Reading the interface of a minibinder against a phosphoesterase

The starting design is a helical minibinder of 83 residues, modelled with its second and fourth helices resting against the target, a phosphoesterase. The target sequence may cover only one domain.

Target: MTRIGLLSDTHSYWDDRYAEYFSECDEIWHAGDICSVALAEKLNEIAPLQAVCGNCDGGDLRRMYPQILRFKCEDADVLIKHIGGYPGHYDRSIAARLYASPPDLFISGHSHILKIQYDPTLSCLHINPGAAGIQGWQQVRTLVRFTVEGKRFENIEVIELGERSASKKGC

Starting design: NKEEFLKKLKKLVEEYAEEDRKFAKAMIALFEAYEDQALALYEIFKLYKKYREEGVDPDAAYKKVMTKFAEYVEKEEEEEEQQ

Folding the sequences together gives this model.
């Protein structure tokens, strides 16, 4: 059993609650738009970090992390790509690869929209964990936690970190 | 035109035996993702049918043609990046 902390689109914003919610995770996975080496290093101090670069990641981050990451977690084949779309509507940069060689789990970010969806054509779970940072259009920031056991993804938990502008106004 | 081909393909999804339905659904999704590659996708469709007529099982035929299309797309992207 491997405990995973999953986040995306932090856009340089550090929140101490990343450490709180991921403190018992065995690995942390980041789906891109990290935007800060310091943030990546802080996550990696909590647990080993698997990460990809997103569209805003440049400089040292591009030397540290790939644009596409594929690896095994226990028996599960995992693919992470920042701009990836969603089931039935995958981005053209990855769609042909997904249909030719589907993973057990496909993770994307970019849209800042939390989605957890099974693709029966590919027999593949898709997760977009939403945005953990404060940048973007979405009102709700999120983290995701789950466990991997063999090829199974279990105990999927969405953690809402609250709204950006409404909490500042006290509404 | 591509709209007529897509409409034909969607009809075939409904008429295909369950064992070929995965291929048909994949083709619809790929056609939408790669609208500028309609001719290549049509060749993939013909190749899948040829394998099936030759007795290749659906999963093997699917894998062969989807791998071929993925390799084609990767080659096209590499050539565009070198310009």

The binder's A26, A29, L30 and M66 gather around the target's Y99, while its F69, A70 and V73 cover the target's A96. The binder's Y34, Y62 and K63 hydrogen bond to the target backbone, and its D36 and E74 form salt bridges with the target's R92 and R97, respectively. Structures and outcomes here are computed, not measured, with each change in binding reflecting how a structure prediction model scores the interface. All edits are to the binder.

The first variant combines A to L at position 33, Y to L at 34, K to H at 63 and E to Q at 77. Y34 packs on the target's R92, A95 and A96 and hydrogen bonds to its backbone, K63 bonds to the backbone of the target's A100, and A33 and E77 only graze the surface. Predicted affinity decreases. L33 reaches the target's H89 and Q77 bonds to its R92 backbone, but the hydrogen bonds from positions 34 and 63 disappear, which may outweigh those gains.

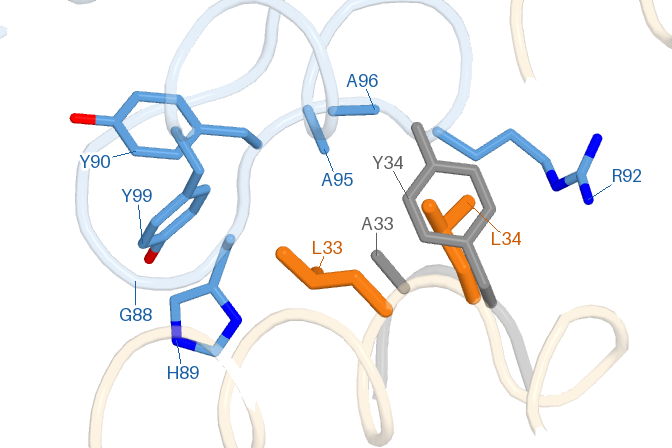
Y to L at 34 and A to L at 33 near the target's H89, R92, A95 and A96, with old side chains gray, new ones orange and target residues blue. Here and below, any dashes link polar atoms that lie close in one sampled model; some don't hold up in repeat predictions, and the text doesn't count them.

Next come A to L at position 26, which packs on the target's Y99, and V to I at 73, which packs on its A96. The calculation strongly disfavors the pair. Both keep their partners, yet the binder's L30 loses the target's A95 and K63 loses its hydrogen bond. Extra bulk may be displacing a snug fit.

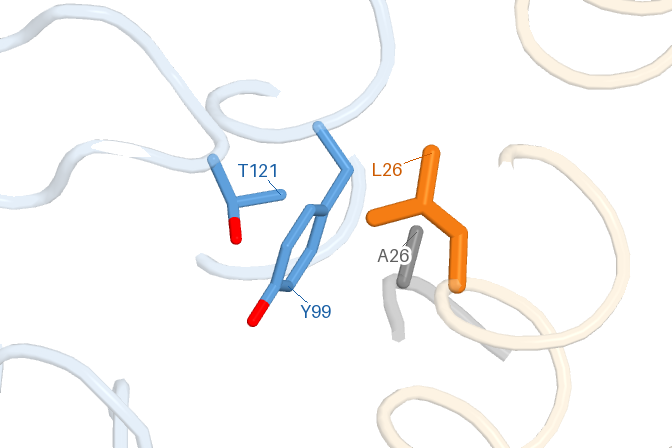
A to L at 26 beside the target's Y99 and T121.

Another variant makes K to L at position 25, Y to H at 62, K to Q at 63 and M to F at 66. K25 brushes the target's T121, Y62 and K63 bond to the backbone of its Y99 and A100, and M66 packs on both. The result is far inferior by the score. H62 and F66 preserve their contacts, but Q63 loses the bond and V73 leaves the target's A96, suggesting that helix 4 sits less well.

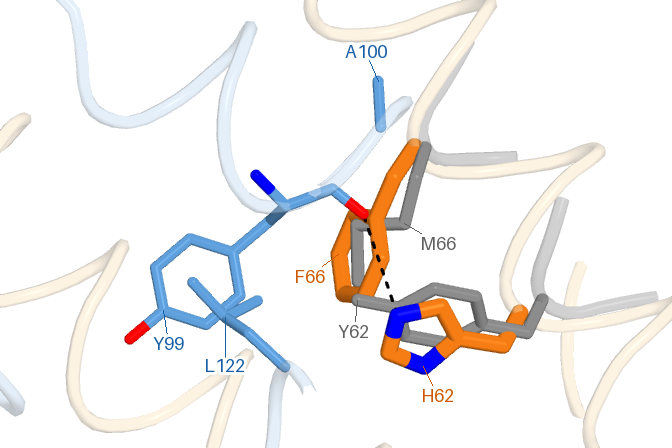
M to F at 66 and Y to H at 62 with the target's Y99, A100 and L122.

The next edits are L to T at position 30, A to N at 33, E to S at 74 and E to A at 77. L30 packs on the target's A95 and Y99, E74 pairs with its R97, and the other two make glancing contact. This is predicted to destabilize the complex greatly. The model cannot place the binder reliably, plausibly because a hydrophobic contact and a charge pair are removed together.

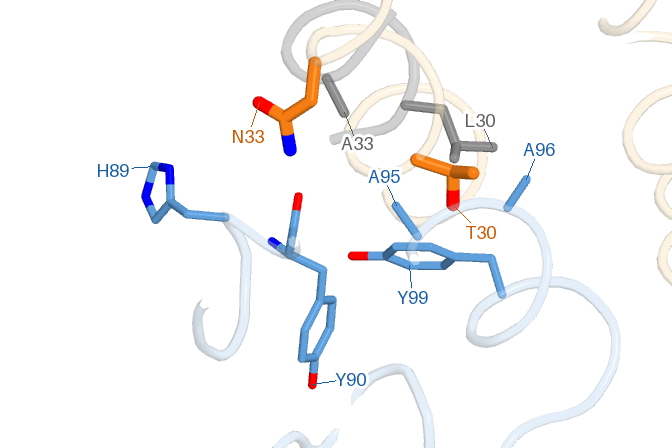
A to N at 33 and L to T at 30, laid onto the earlier pose near the target's H89, A95 and Y99.

K to E at position 22, which skims the target's T121, comes with K to P at 63, which bonds to its A100 backbone. The combination is predicted to be deleterious. E22 stays peripheral and P63 makes no lasting contact. Proline cannot donate that hydrogen bond and may also strain the helix.

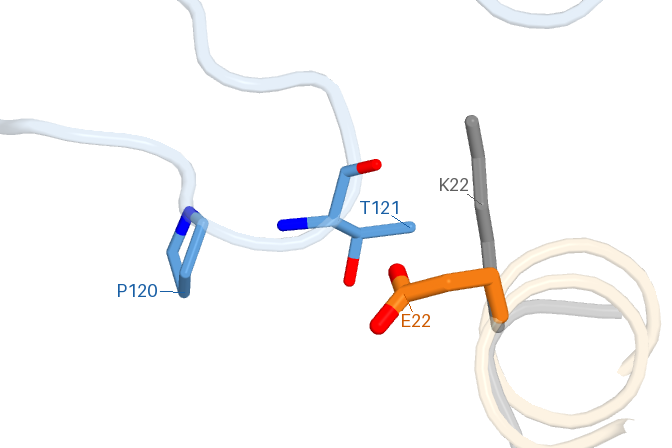
K to E at 22 near the target's P120 and T121.

Now take L to Q at position 30, Y to H at 34, K to E at 63 and F to W at 69. L30, Y34 and F69 together cover the target's A95 and A96, and K63 bonds to its A100 backbone. Predicted affinity decreases sharply, and the binder's placement becomes uncertain. More polar side chains at 30 and 34 probably suit these exposed methyl groups poorly, though any of the edits could contribute.

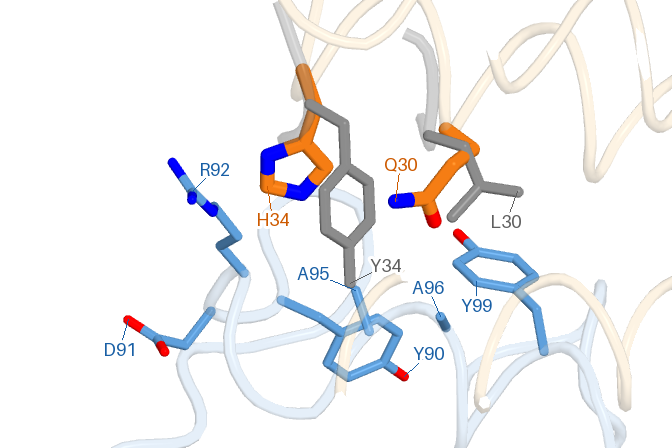
Y to H at 34 and L to Q at 30 around the target's R92, A95, A96 and Y99.

The following variant has K to A at position 25, A to Y at 29, Y to F at 34 and D to S at 36. K25 lightly touches the target's T121, A29 packs on its Y99, and Y34 and D36 hold its R92. It is heavily disfavored by the calculation, with no dependable pose. Losing the tyrosine hydroxyl and the aspartate charge could release the loop, while Y29 may crowd the target's Y99.

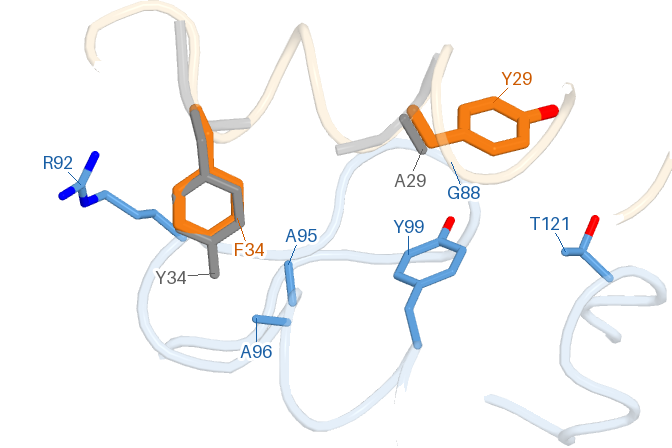
Y to F at 34 and A to Y at 29 with the target's R92, A96 and Y99.

A to Y at position 26 and L to V at 30 both alter residues that pack on the target's Y99. By the score, this variant is much inferior. Y26 adds packing on the target's T121 and L122 and a bond to the T121 backbone, while V30 no longer reaches its A95. Added contacts need not mean a better fit, and as with leucine, position 26 may lack room.

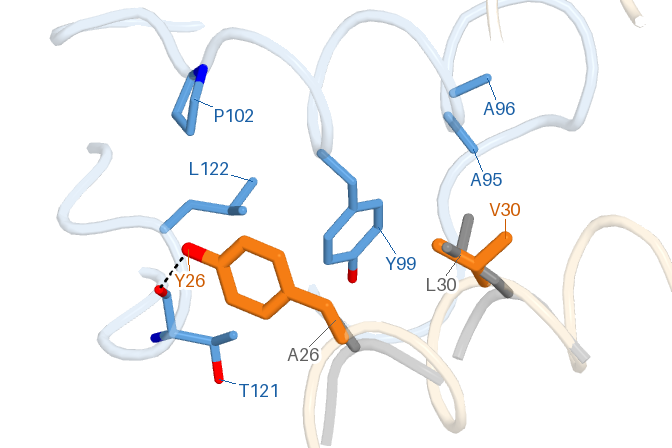
A to Y at 26 and L to V at 30 among the target's A95, Y99, T121 and L122.

Y to W at position 62, which bonds to the target's Y99 backbone, is paired with E to K at 76, which has no regular partner. The change is predicted to be neutral, so the starting design remains the best design so far. W62 keeps the bond, presumably through its ring NH, and packs on the target's Y99 and T121 without clear benefit.

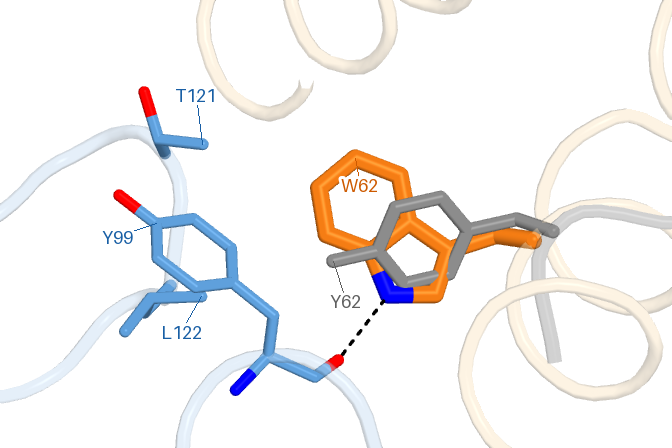
Y to W at 62 beside the target's Y99, T121 and L122.

Next are K to Q at position 25, A to Y at 26, Y to W at 34 and D to W at 36. K25 grazes the target's T121, A26 meets its Y99, and Y34 and D36 engage its R92. The set is predicted to be highly deleterious. No convincing arrangement emerges, perhaps because large rings crowd the interface while the salt bridge is lost.

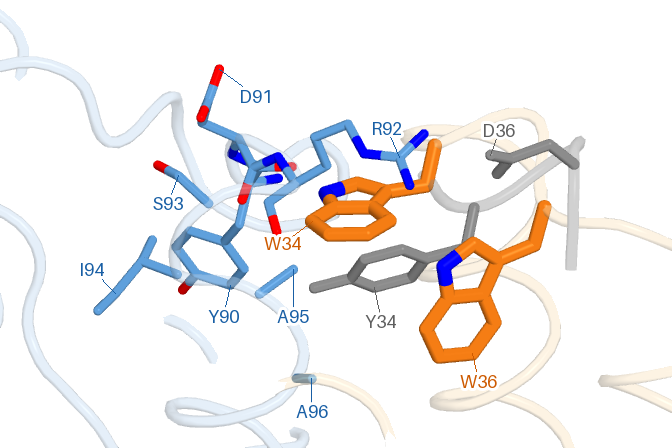
Y to W at 34 and D to W at 36, laid onto the earlier pose near the target's R92, A95 and A96.

K to Y at position 22 and E to Y at 32 replace residues that brush the target's T121 and its G88 and H89, respectively. The calculation disfavors them. Y22 packs on the target's T121 and A33 on its R92, while Y32 loses touch. These contacts do not clearly explain the decline.

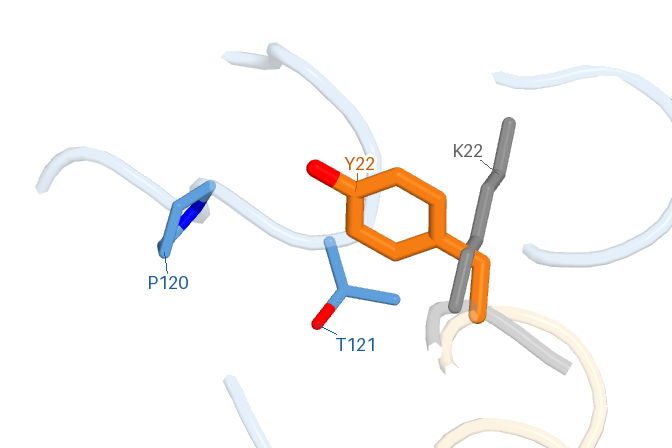
K to Y at 22 near the target's P120 and T121.

Then come L to E at position 12, away from the interface in helix 1, and A to G at 29, which packs on the target's Y99. Predicted affinity increases, and both edits carry forward in the best design so far. E12 remains out of contact, G29 only skims the target's Y99, and L30 loses its contact with the target's A95. Removing a methyl group might ease the fit, but the contacts offer no clear explanation and neither edit is tested alone.

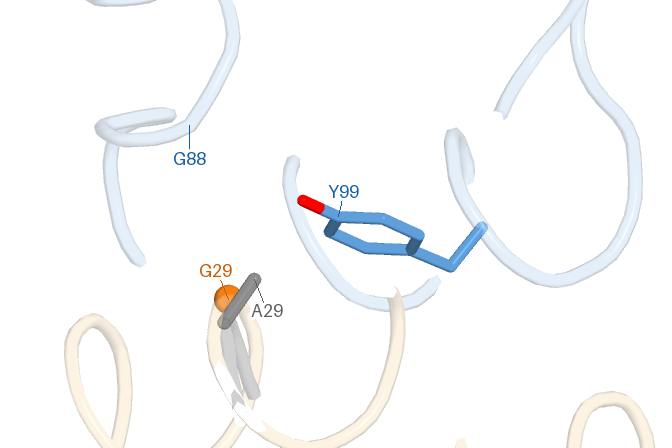
A to G at 29 with the target's G88 and Y99.

On this new background, A to Q at position 26, against the target's Y99, joins E to D at 77, which grazes its R92 and S93. The pair is predicted to destabilize the complex severely, leaving the pose unresolved. Like the other enlargements at 26, this suggests a tight space, although a second edit is always involved.

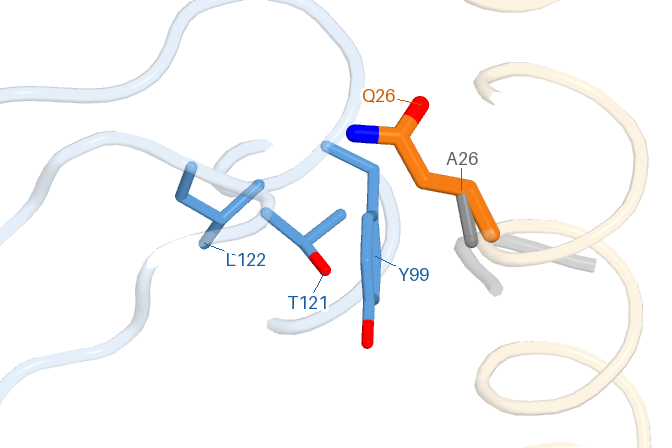
A to Q at 26 near the target's Y99, T121 and L122.

Another variant brings K to N at position 25, I to F at 28, E to D at 32 and Y to W at 62. K25 brushes the target's T121, I28 has no stable contact, E32 skims the target's G88 and H89, and Y62 packs on and bonds to its Y99. The variant is superior by the score and becomes the best design so far, with all its edits kept. D32 now hydrogen bonds to and packs on the target's H89, the A33 backbone bonds to its R92, and K22 packs on its T121. W62 retains the backbone bond but not the packing. The shorter acid may suit the histidine, and the earlier tryptophan variant was neutral, but no single edit can be credited.

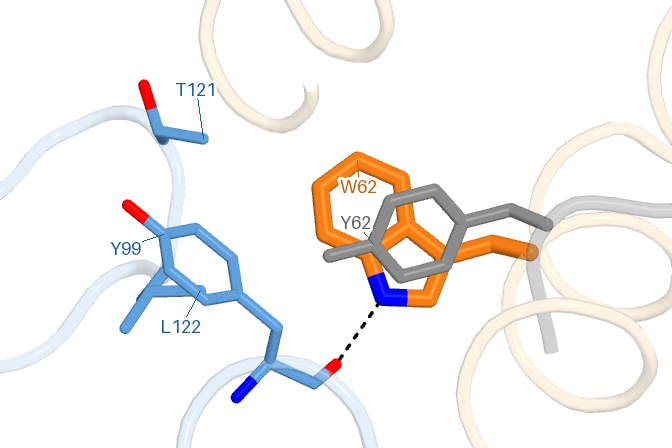
Y to W at 62 with the target's Y99, T121 and L122.

A to P at position 38 and A to E at 60 change residues with no persistent target contact. Predicted affinity is essentially unchanged, and neither is kept. The new side chains also stay clear of the target, which probably explains the indifference.

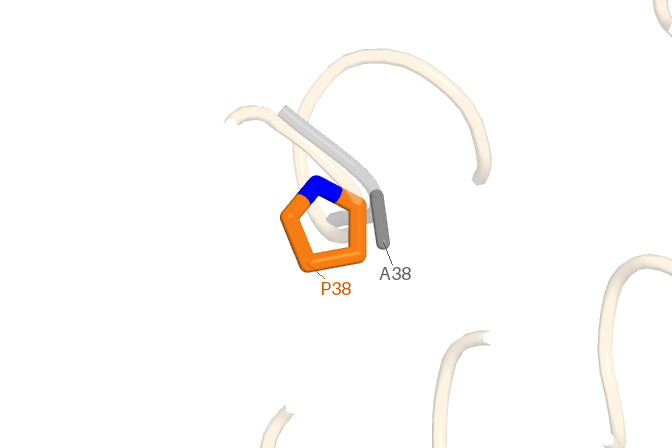
A to P at 38, with no target residue close enough to be drawn.

The best design overall carries E12, N25, F28, G29, D32 and W62. It has a confidently modelled interface and is superior to the start by the score.

Final design: NKEEFLKKLKKEVEEYAEEDRKFANAMFGLFDAYEDQALALYEIFKLYKKYREEGVDPDAAWKKVMTKFAEYVEKEEEEEEQQ

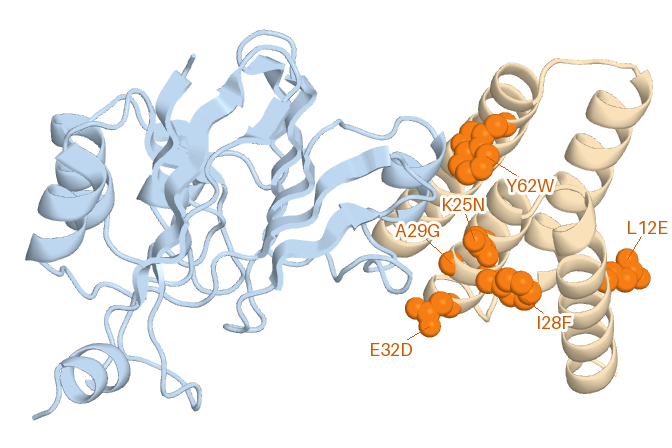
The whole final complex, with the target pale blue, the binder pale orange and side chains that differ from the start as orange spheres.

The predictions favor a close, mostly nonpolar fit around the target's A96 and Y99. On the binder, that means small residues at 26 and 29, leucine at 30, and M66, F69, A70 and V73 along helix 4. They favor hydrogen bond donors facing the target backbone: tyrosine at 34, tyrosine or tryptophan at 62, and lysine at 63. At the edges, acids at 36 and 74 pair with the target's R92 and R97, and a short acid at 32 meets its H89. Because edits always came in groups, these preferences are inferences. The calculations argue against adding bulk at 26 or 29, making 30 smaller or polar, replacing Y34 or K63, and giving up the salt bridges.